User: The target is an Lrp/AsnC family transcriptional regulator from the TACK group.

Target sequence: MAIVVFILIQTAPGKANAVVEAIRKIEGVKEAYLVTGPYDIIAKIEVADLEELKELVLAKVHTIEGVVRTLTCITV

Starting minibinder: SEKKKEKTKTIIKKFVKFLKENGIDKETIEKATRKATQFAEAYLNGDDEARAYLAELQAVANDLEDPKDMAILEEAIFDLLIEISS

Advisor: All structures and outcomes here are computed predictions, and none has been checked by experiment.

User: The first step puts asparagine in place of the binder's Gln58, in helix 3. What happens?

Advisor: Gln58 rests against the target's Leu71 and hydrogen-bonds to the backbone of Thr72. The swap brings a large predicted loss. Asn58 only grazes those strand residues, although the binder's Asn62 now meets Leu71. The shorter side chain probably leaves the amide out of reach.

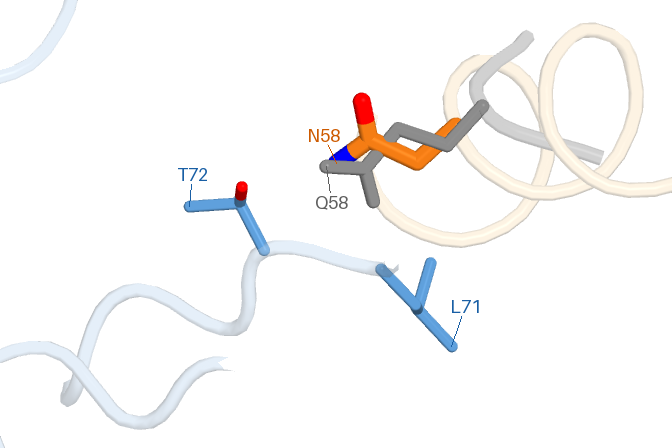
Asparagine in place of Gln58 near the target's Leu71 and Thr72, with the old side chain gray, the new one orange and target residues blue. In every panel, a dashed line is a polar contact in that particular model; the description keeps to bonds found in a majority of the models.

User: And lysine in place of that same Gln58?

Advisor: It scores far below the starting design. Lys58 keeps the hydrogen bond to the target's Thr72 but loses contact with Leu71, suggesting that this position needs a close fit as well as the bond.

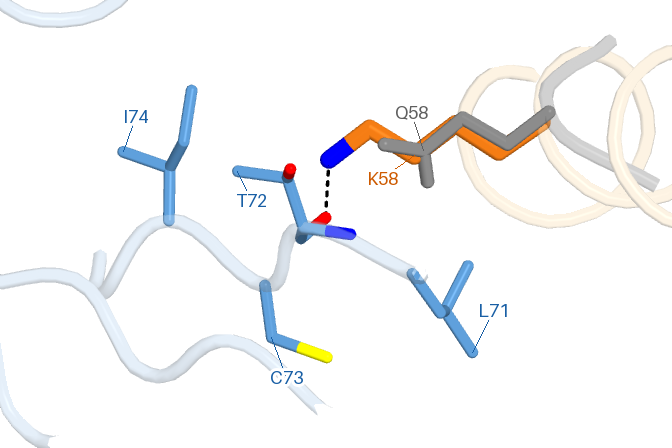
Lysine in place of Gln58, with the target's Leu71, Thr72, Cys73 and Ile74.

User: What about serine in place of the binder's Leu64, with asparagine in place of both Phe78 and Ser85?

Advisor: Leu64, in a loop, makes a backbone hydrogen bond to the target's Arg69. In helix 4, Phe78 lies against the target's Leu53, Lys54, Val57 and Leu58, while Ser85 skims Leu50. This ranks far worse, and no reliable complex is predicted. Removing the ring from a greasy patch is a plausible cause, but the swaps cannot be separated.

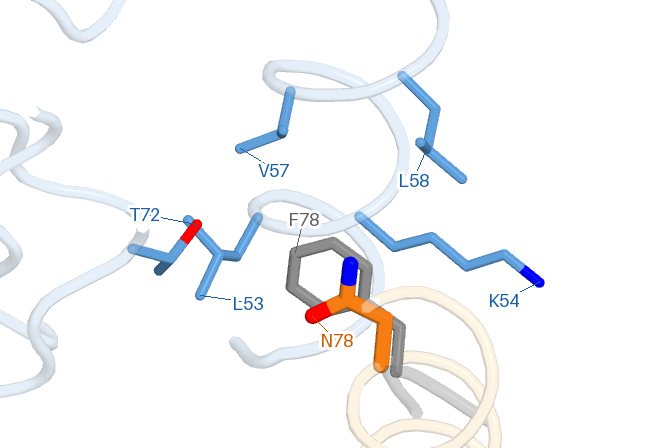
Asparagine in place of Phe78, with the target's Leu53, Lys54, Val57, Leu58 and Thr72.

User: Next comes asparagine in place of the binder's Glu65 and arginine in place of Asp79.

Advisor: Glu65, in the loop, brushes the target's Arg69, and Asp79, in helix 4, forms a salt bridge with its Lys54. The predicted loss is large, and the binder's placement becomes uncertain. Arginine may repel Lys54, though Asn65 could contribute too.

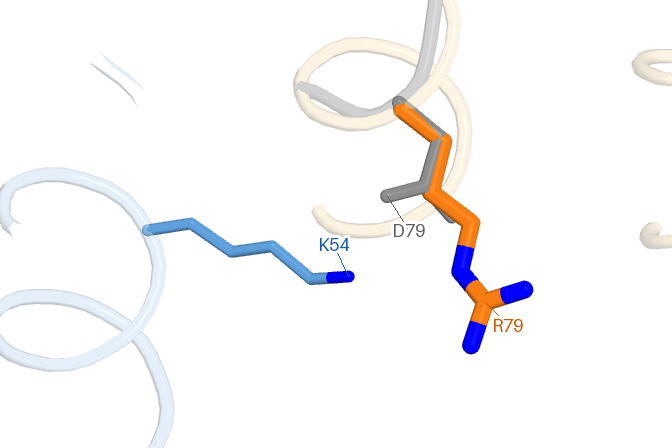
Arginine in place of Asp79 near the target's Lys54, laid onto the earlier design's pose.

User: How does proline in place of the binder's Glu65 do?

Advisor: Glu65 has only that faint contact with the target's Arg69. The variant scores about level with the start, so it is not kept. Pro65 makes a backbone hydrogen bond to Arg69, which brings no clear benefit here.

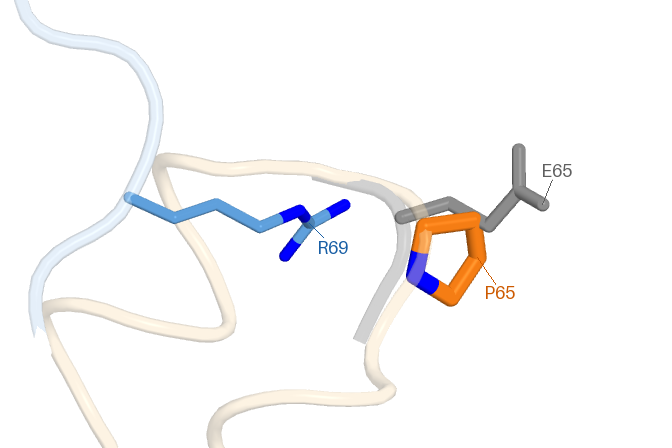
Proline in place of Glu65, beside the target's Arg69.

User: In the binder's helix 4, what about serine in place of Glu74, tryptophan in place of Glu75 and arginine in place of Ile82?

Advisor: Glu74 leans on the target's His62 and hydrogen-bonds to it and Thr70. Glu75 lies along the target's Lys54 and Leu58, forming a salt bridge with the lysine, and Ile82 meets Leu50 and Glu51. The result ranks far worse, with no dependable binding arrangement. Polar and nonpolar contacts are disturbed together, so no single swap can be blamed.

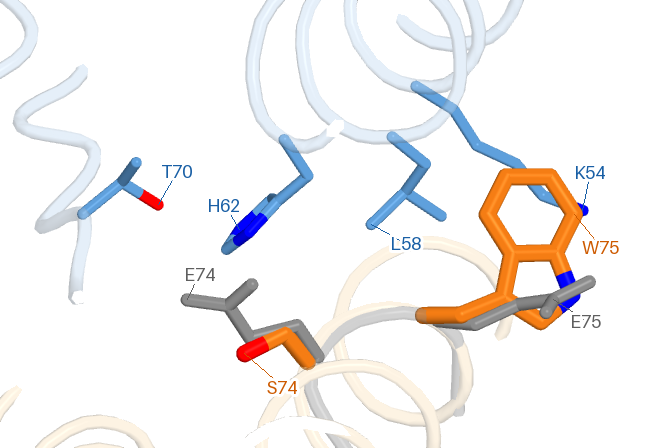
Tryptophan in place of Glu75 and serine in place of Glu74, laid onto the earlier design's pose, with the target's Lys54, Leu58, His62 and Thr70.

User: And asparagine in place of the binder's Asp63?

Advisor: Asp63, at the end of helix 3, hardly reaches the target's Arg69. The ranking is essentially unchanged, and the swap is dropped. Asn63 is just as marginal, so this charge seems to matter little.

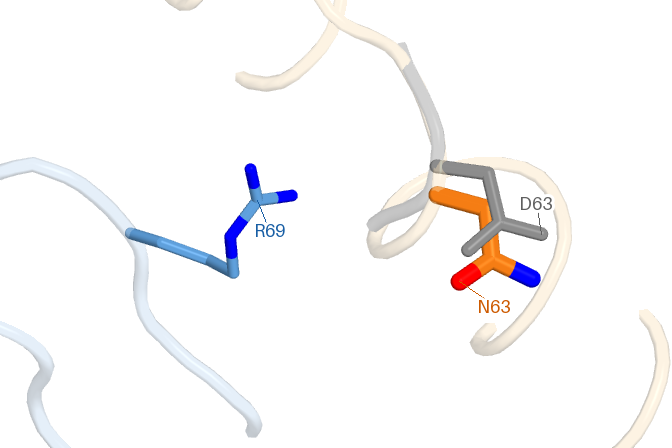
Asparagine in place of Asp63, near the target's Arg69.

User: This step has phenylalanine in place of the binder's Met70 and leucine in place of Phe78.

Advisor: Met70, in helix 4, sits against the target's Arg69, and Phe78 covers the patch around its Val57. The pair scores far below the start and cannot be placed with confidence. A rigid ring may fit poorly beside Arg69, or leucine may underfill the patch.

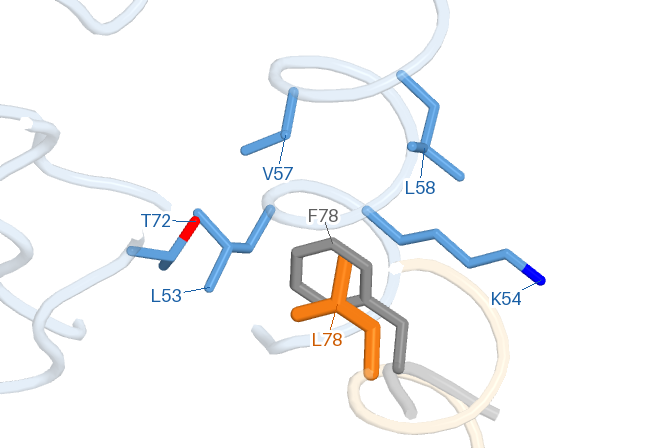
Leucine in place of Phe78, with the target's Leu53, Lys54, Val57, Leu58 and Thr72.

User: What of valine in place of the binder's Glu75, with arginine in place of both Ile82 and Ser85?

Advisor: Glu75 pairs with the target's Lys54, Ile82 meets its Leu50 and Glu51, and Ser85 skims Leu50. There is a large predicted loss and no trustworthy model of the complex. Removing an acid and adding positive charges near a lysine and a leucine may be a poor match.

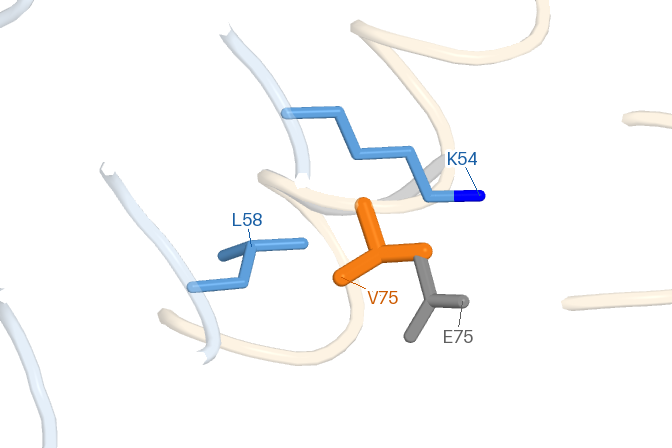
Valine in place of Glu75, laid onto the earlier design's pose, with the target's Lys54 and Leu58.

User: Now the binder has serine in place of Asn62, glutamine in place of Glu65 and methionine in place of Ile82.

Advisor: Asn62, in helix 3, hydrogen-bonds to the target's Tyr39 and, through its own backbone, to Arg69. Glu65 brushes Arg69, and Ile82 meets the target's Leu50 and Glu51. This ranks worse. Gln65 and Met82 keep their predecessors' contacts, but Ser62 retains only the backbone bond. The missing link to Tyr39 is a likely, though unisolated, cause.

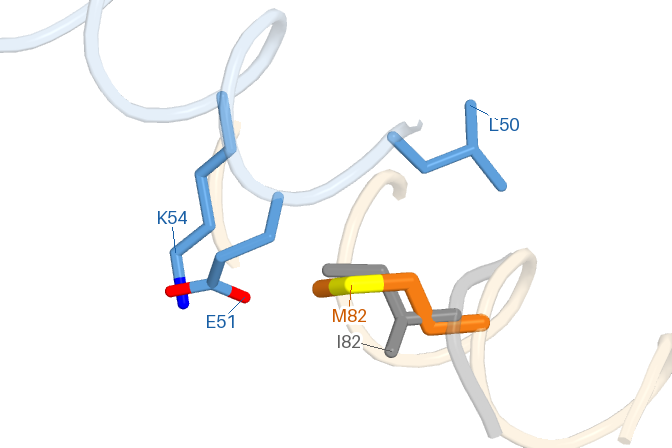
Methionine in place of Ile82, with the target's Leu50, Glu51 and Lys54.

User: What about glycine in place of the binder's Arg51 and valine in place of Ile82?

Advisor: Arg51, in helix 3, grazes the target's Val76, while Ile82 rests on its Leu50 and Glu51. The variant falls far below the start. Gly51 makes no lasting contact, and Val82 keeps both partners. The contacts hardly explain so large a drop; glycine may loosen the helix, or valine may fit less snugly.

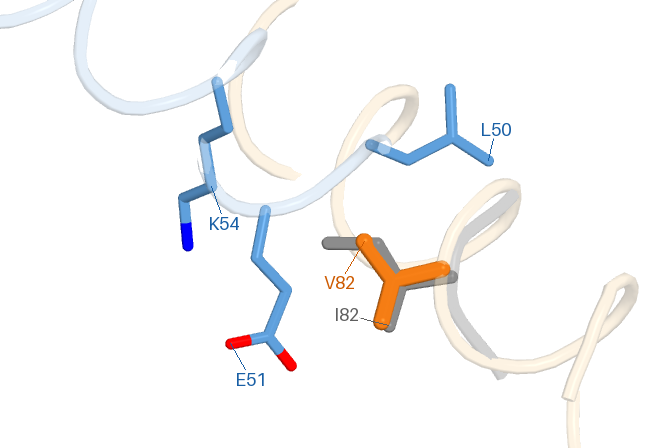
Valine in place of Ile82, with the target's Leu50, Glu51 and Lys54.

User: And alanine in place of the binder's Leu81?

Advisor: Leu81, in helix 4, lightly touches the target's Leu50 and Ile74. The swap gives a large predicted loss. Ala81 only skims Leu50, and the binder's Gln58 loses its contact with the target's Leu71. The leucine may therefore help hold neighboring parts of the interface in position.

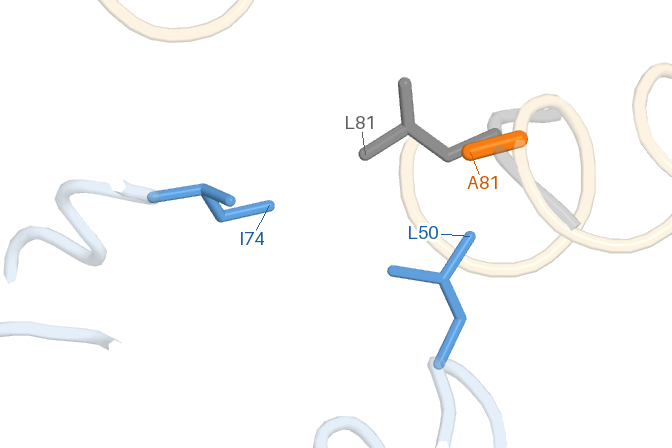
Alanine in place of Leu81, with the target's Leu50 and Ile74.

User: What does aspartate in place of the binder's Met70 do?

Advisor: Met70 lies against the target's Arg69. The swap is a predicted gain, and this becomes the best design so far. Asp70 forms a salt bridge with Arg69. The binder's Glu65 also gains a backbone hydrogen bond to that arginine, and its Pro67 settles against the target's Val68 and Arg69. Pairing the charges probably draws this whole stretch closer.

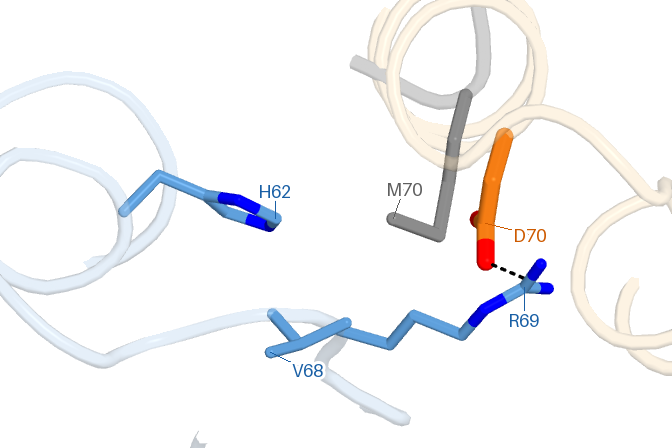
Aspartate in place of Met70, with the target's His62, Val68 and Arg69.

User: With Asp70 kept, what about phenylalanine in place of the binder's Asn62, lysine in place of Pro67 and leucine in place of Glu75?

Advisor: Asn62 bonds to the target's Tyr39 and Arg69, Pro67 rests on its Val68 and Arg69, and Glu75 contacts Lys54 and Leu58. This ranks far worse than the best design so far, with no convincing placement. Lost polar partners and a new positive charge near Arg69 could all contribute.

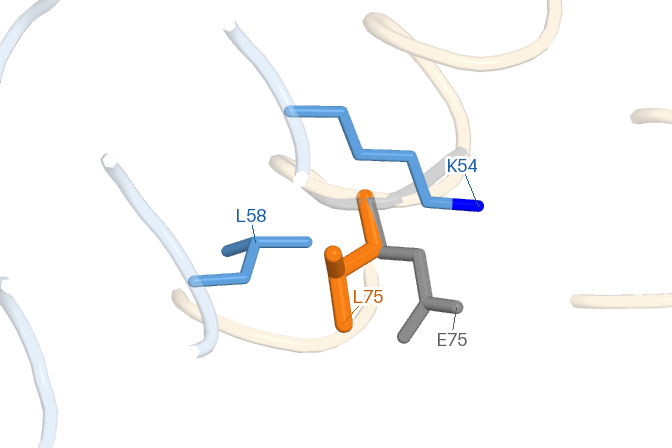
Leucine in place of Glu75, laid onto the earlier design's pose, with the target's Lys54 and Leu58.

User: And glutamate in place of both Gln58 and Phe78 in the binder, with glutamine in place of Asp79?

Advisor: Gln58 holds the target's Leu71 and Thr72. Phe78 covers the patch around its Val57, here reaching Thr72 too, and Asp79 pairs with Lys54. The predicted loss is large, and the complex is uncertain. Burying a charge in that patch is probably costly, although the other swaps also alter contacts.

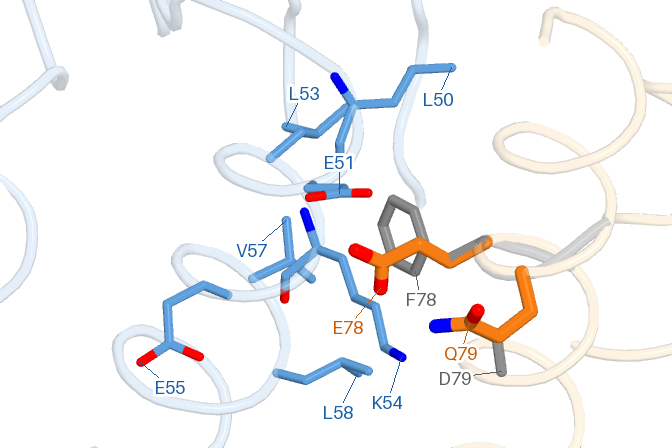
Glutamate in place of Phe78 and glutamine in place of Asp79, laid onto the earlier design's pose, with target residues including Leu53, Lys54, Val57 and Leu58.

User: How about glutamine in place of the binder's Asn62 and proline in place of Glu65?

Advisor: Asn62 hydrogen-bonds to the target's Tyr39, and both residues bond to its Arg69 through their backbones. The pair scores above the best design so far and is carried forward. Those bonds persist, while Gln62 also bonds to the backbone of the target's Thr70 and lies against Leu71. The binder's Asp70 now nestles against Arg69 too. Glutamine's extra reach is the likelier explanation, since proline alone changed little earlier, but Gln62 is not tried alone.

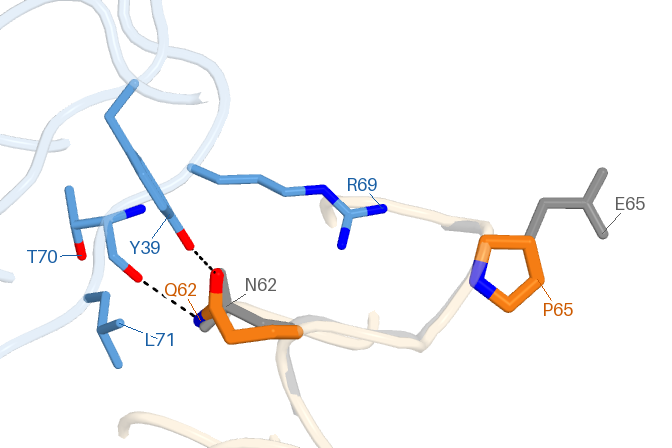
Glutamine in place of Asn62 and proline in place of Glu65, with the target's Tyr39, Arg69, Thr70 and Leu71.

User: Next is leucine in place of the binder's Phe78 and methionine in place of Ser85.

Advisor: Phe78 spans the target's Leu53, Lys54, Val57, Leu58 and Thr72, and Ser85 skims Leu50. This ranks far worse. Met85 rests on Leu50, but Leu78 no longer reaches Leu58 or Thr72. The patch seems to need the ring's breadth, though methionine could share the blame.

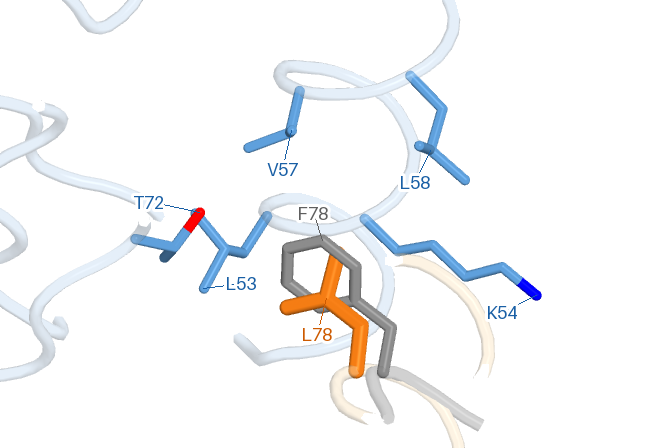
Leucine in place of Phe78, with the target's Leu53, Lys54, Val57, Leu58 and Thr72.

User: What about lysine in place of the binder's Glu41, proline in place of Arg51 and arginine in place of Ala71?

Advisor: Glu41, in helix 2, has no lasting target contact. Arg51 grazes the target's Val76, and Ala71, in helix 4, just reaches its His62. Together they give a predicted gain, and all are kept. Lys41 stays off the interface, while Pro51 sits against Val76. Arg71 stretches along the target's Leu58 and His62 and hydrogen-bonds to the Leu58 backbone. Either new set of contacts could explain the gain.

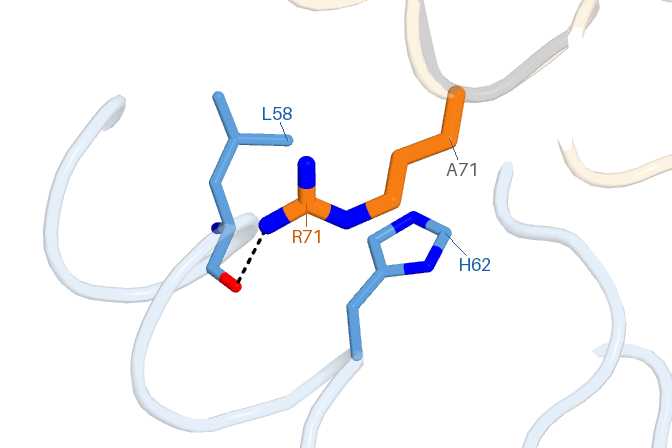
Arginine in place of Ala71, with the target's Leu58 and His62.

User: And leucine in place of the binder's Glu75, on its own?

Advisor: Glu75 lies along the target's Lys54 and Leu58, with a salt bridge to the lysine. The swap scores below the best design so far. Leu75 touches both residues but cannot pair with the charge, and the binder's Arg71 no longer rests on Leu58. Nonpolar contact alone appears insufficient here.

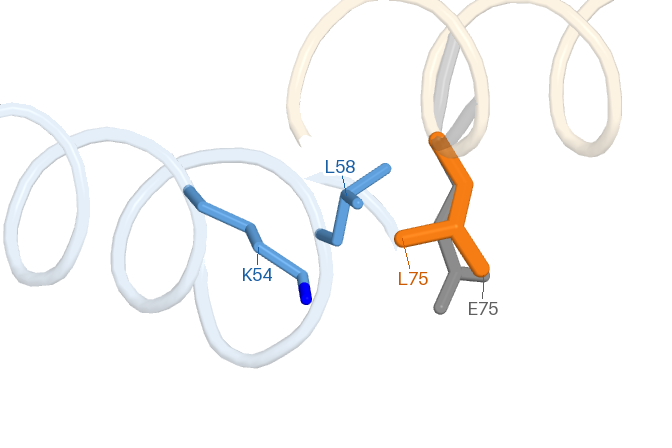
Leucine in place of Glu75, with the target's Lys54 and Leu58.

User: Which design is best overall, and what does this target want?

Advisor: The best carries Lys41, Pro51, Gln62, Pro65, Asp70 and Arg71. It ranks far better than the start, and its interface is predicted with confidence.

Final sequence: SEKKKEKTKTIIKKFVKFLKENGIDKETIEKATRKATQFAKAYLNGDDEAPAYLAELQAVAQDLPDPKDDRILEEAIFDLLIEISS

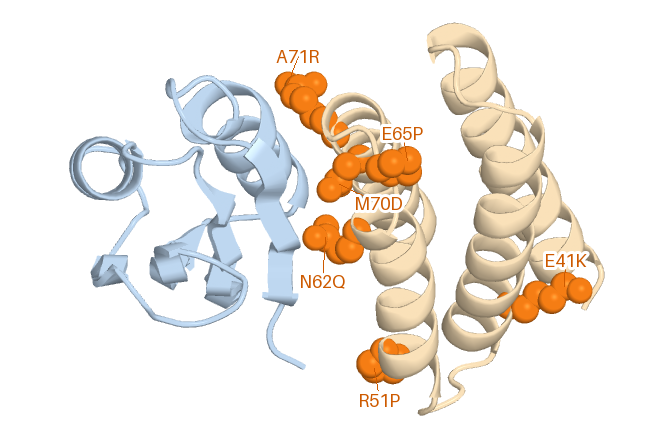
The final complex, with the target pale blue, the binder pale orange and side chains that differ from the start as orange spheres.

Along the target's strand, the predictions favor glutamines at binder positions 58 and 62, long enough to lie against Leu71 and bond to the backbone, with Gln62 also reaching Tyr39. The target's Arg69 suits an acid at binder position 70, supported by Pro67 and backbone bonds from the loop.

Against the target's helical face, they favor the binder's broad Phe78, with nonpolar bulk at 81 and 82. Acids at 75 and 79 pair with the target's Lys54, and the binder's Glu74 bonds to His62 and Thr70. The binder's Arg71 and Pro51 extend the interface, although their gain is shared.

The predictions argue against asparagine or lysine at binder position 58, shrinking Leu81 to alanine, and trading Glu75 for leucine. On evidence from combined swaps only, they also disfavor replacing Phe78 with a smaller or polar residue and putting arginine at 79 or 82.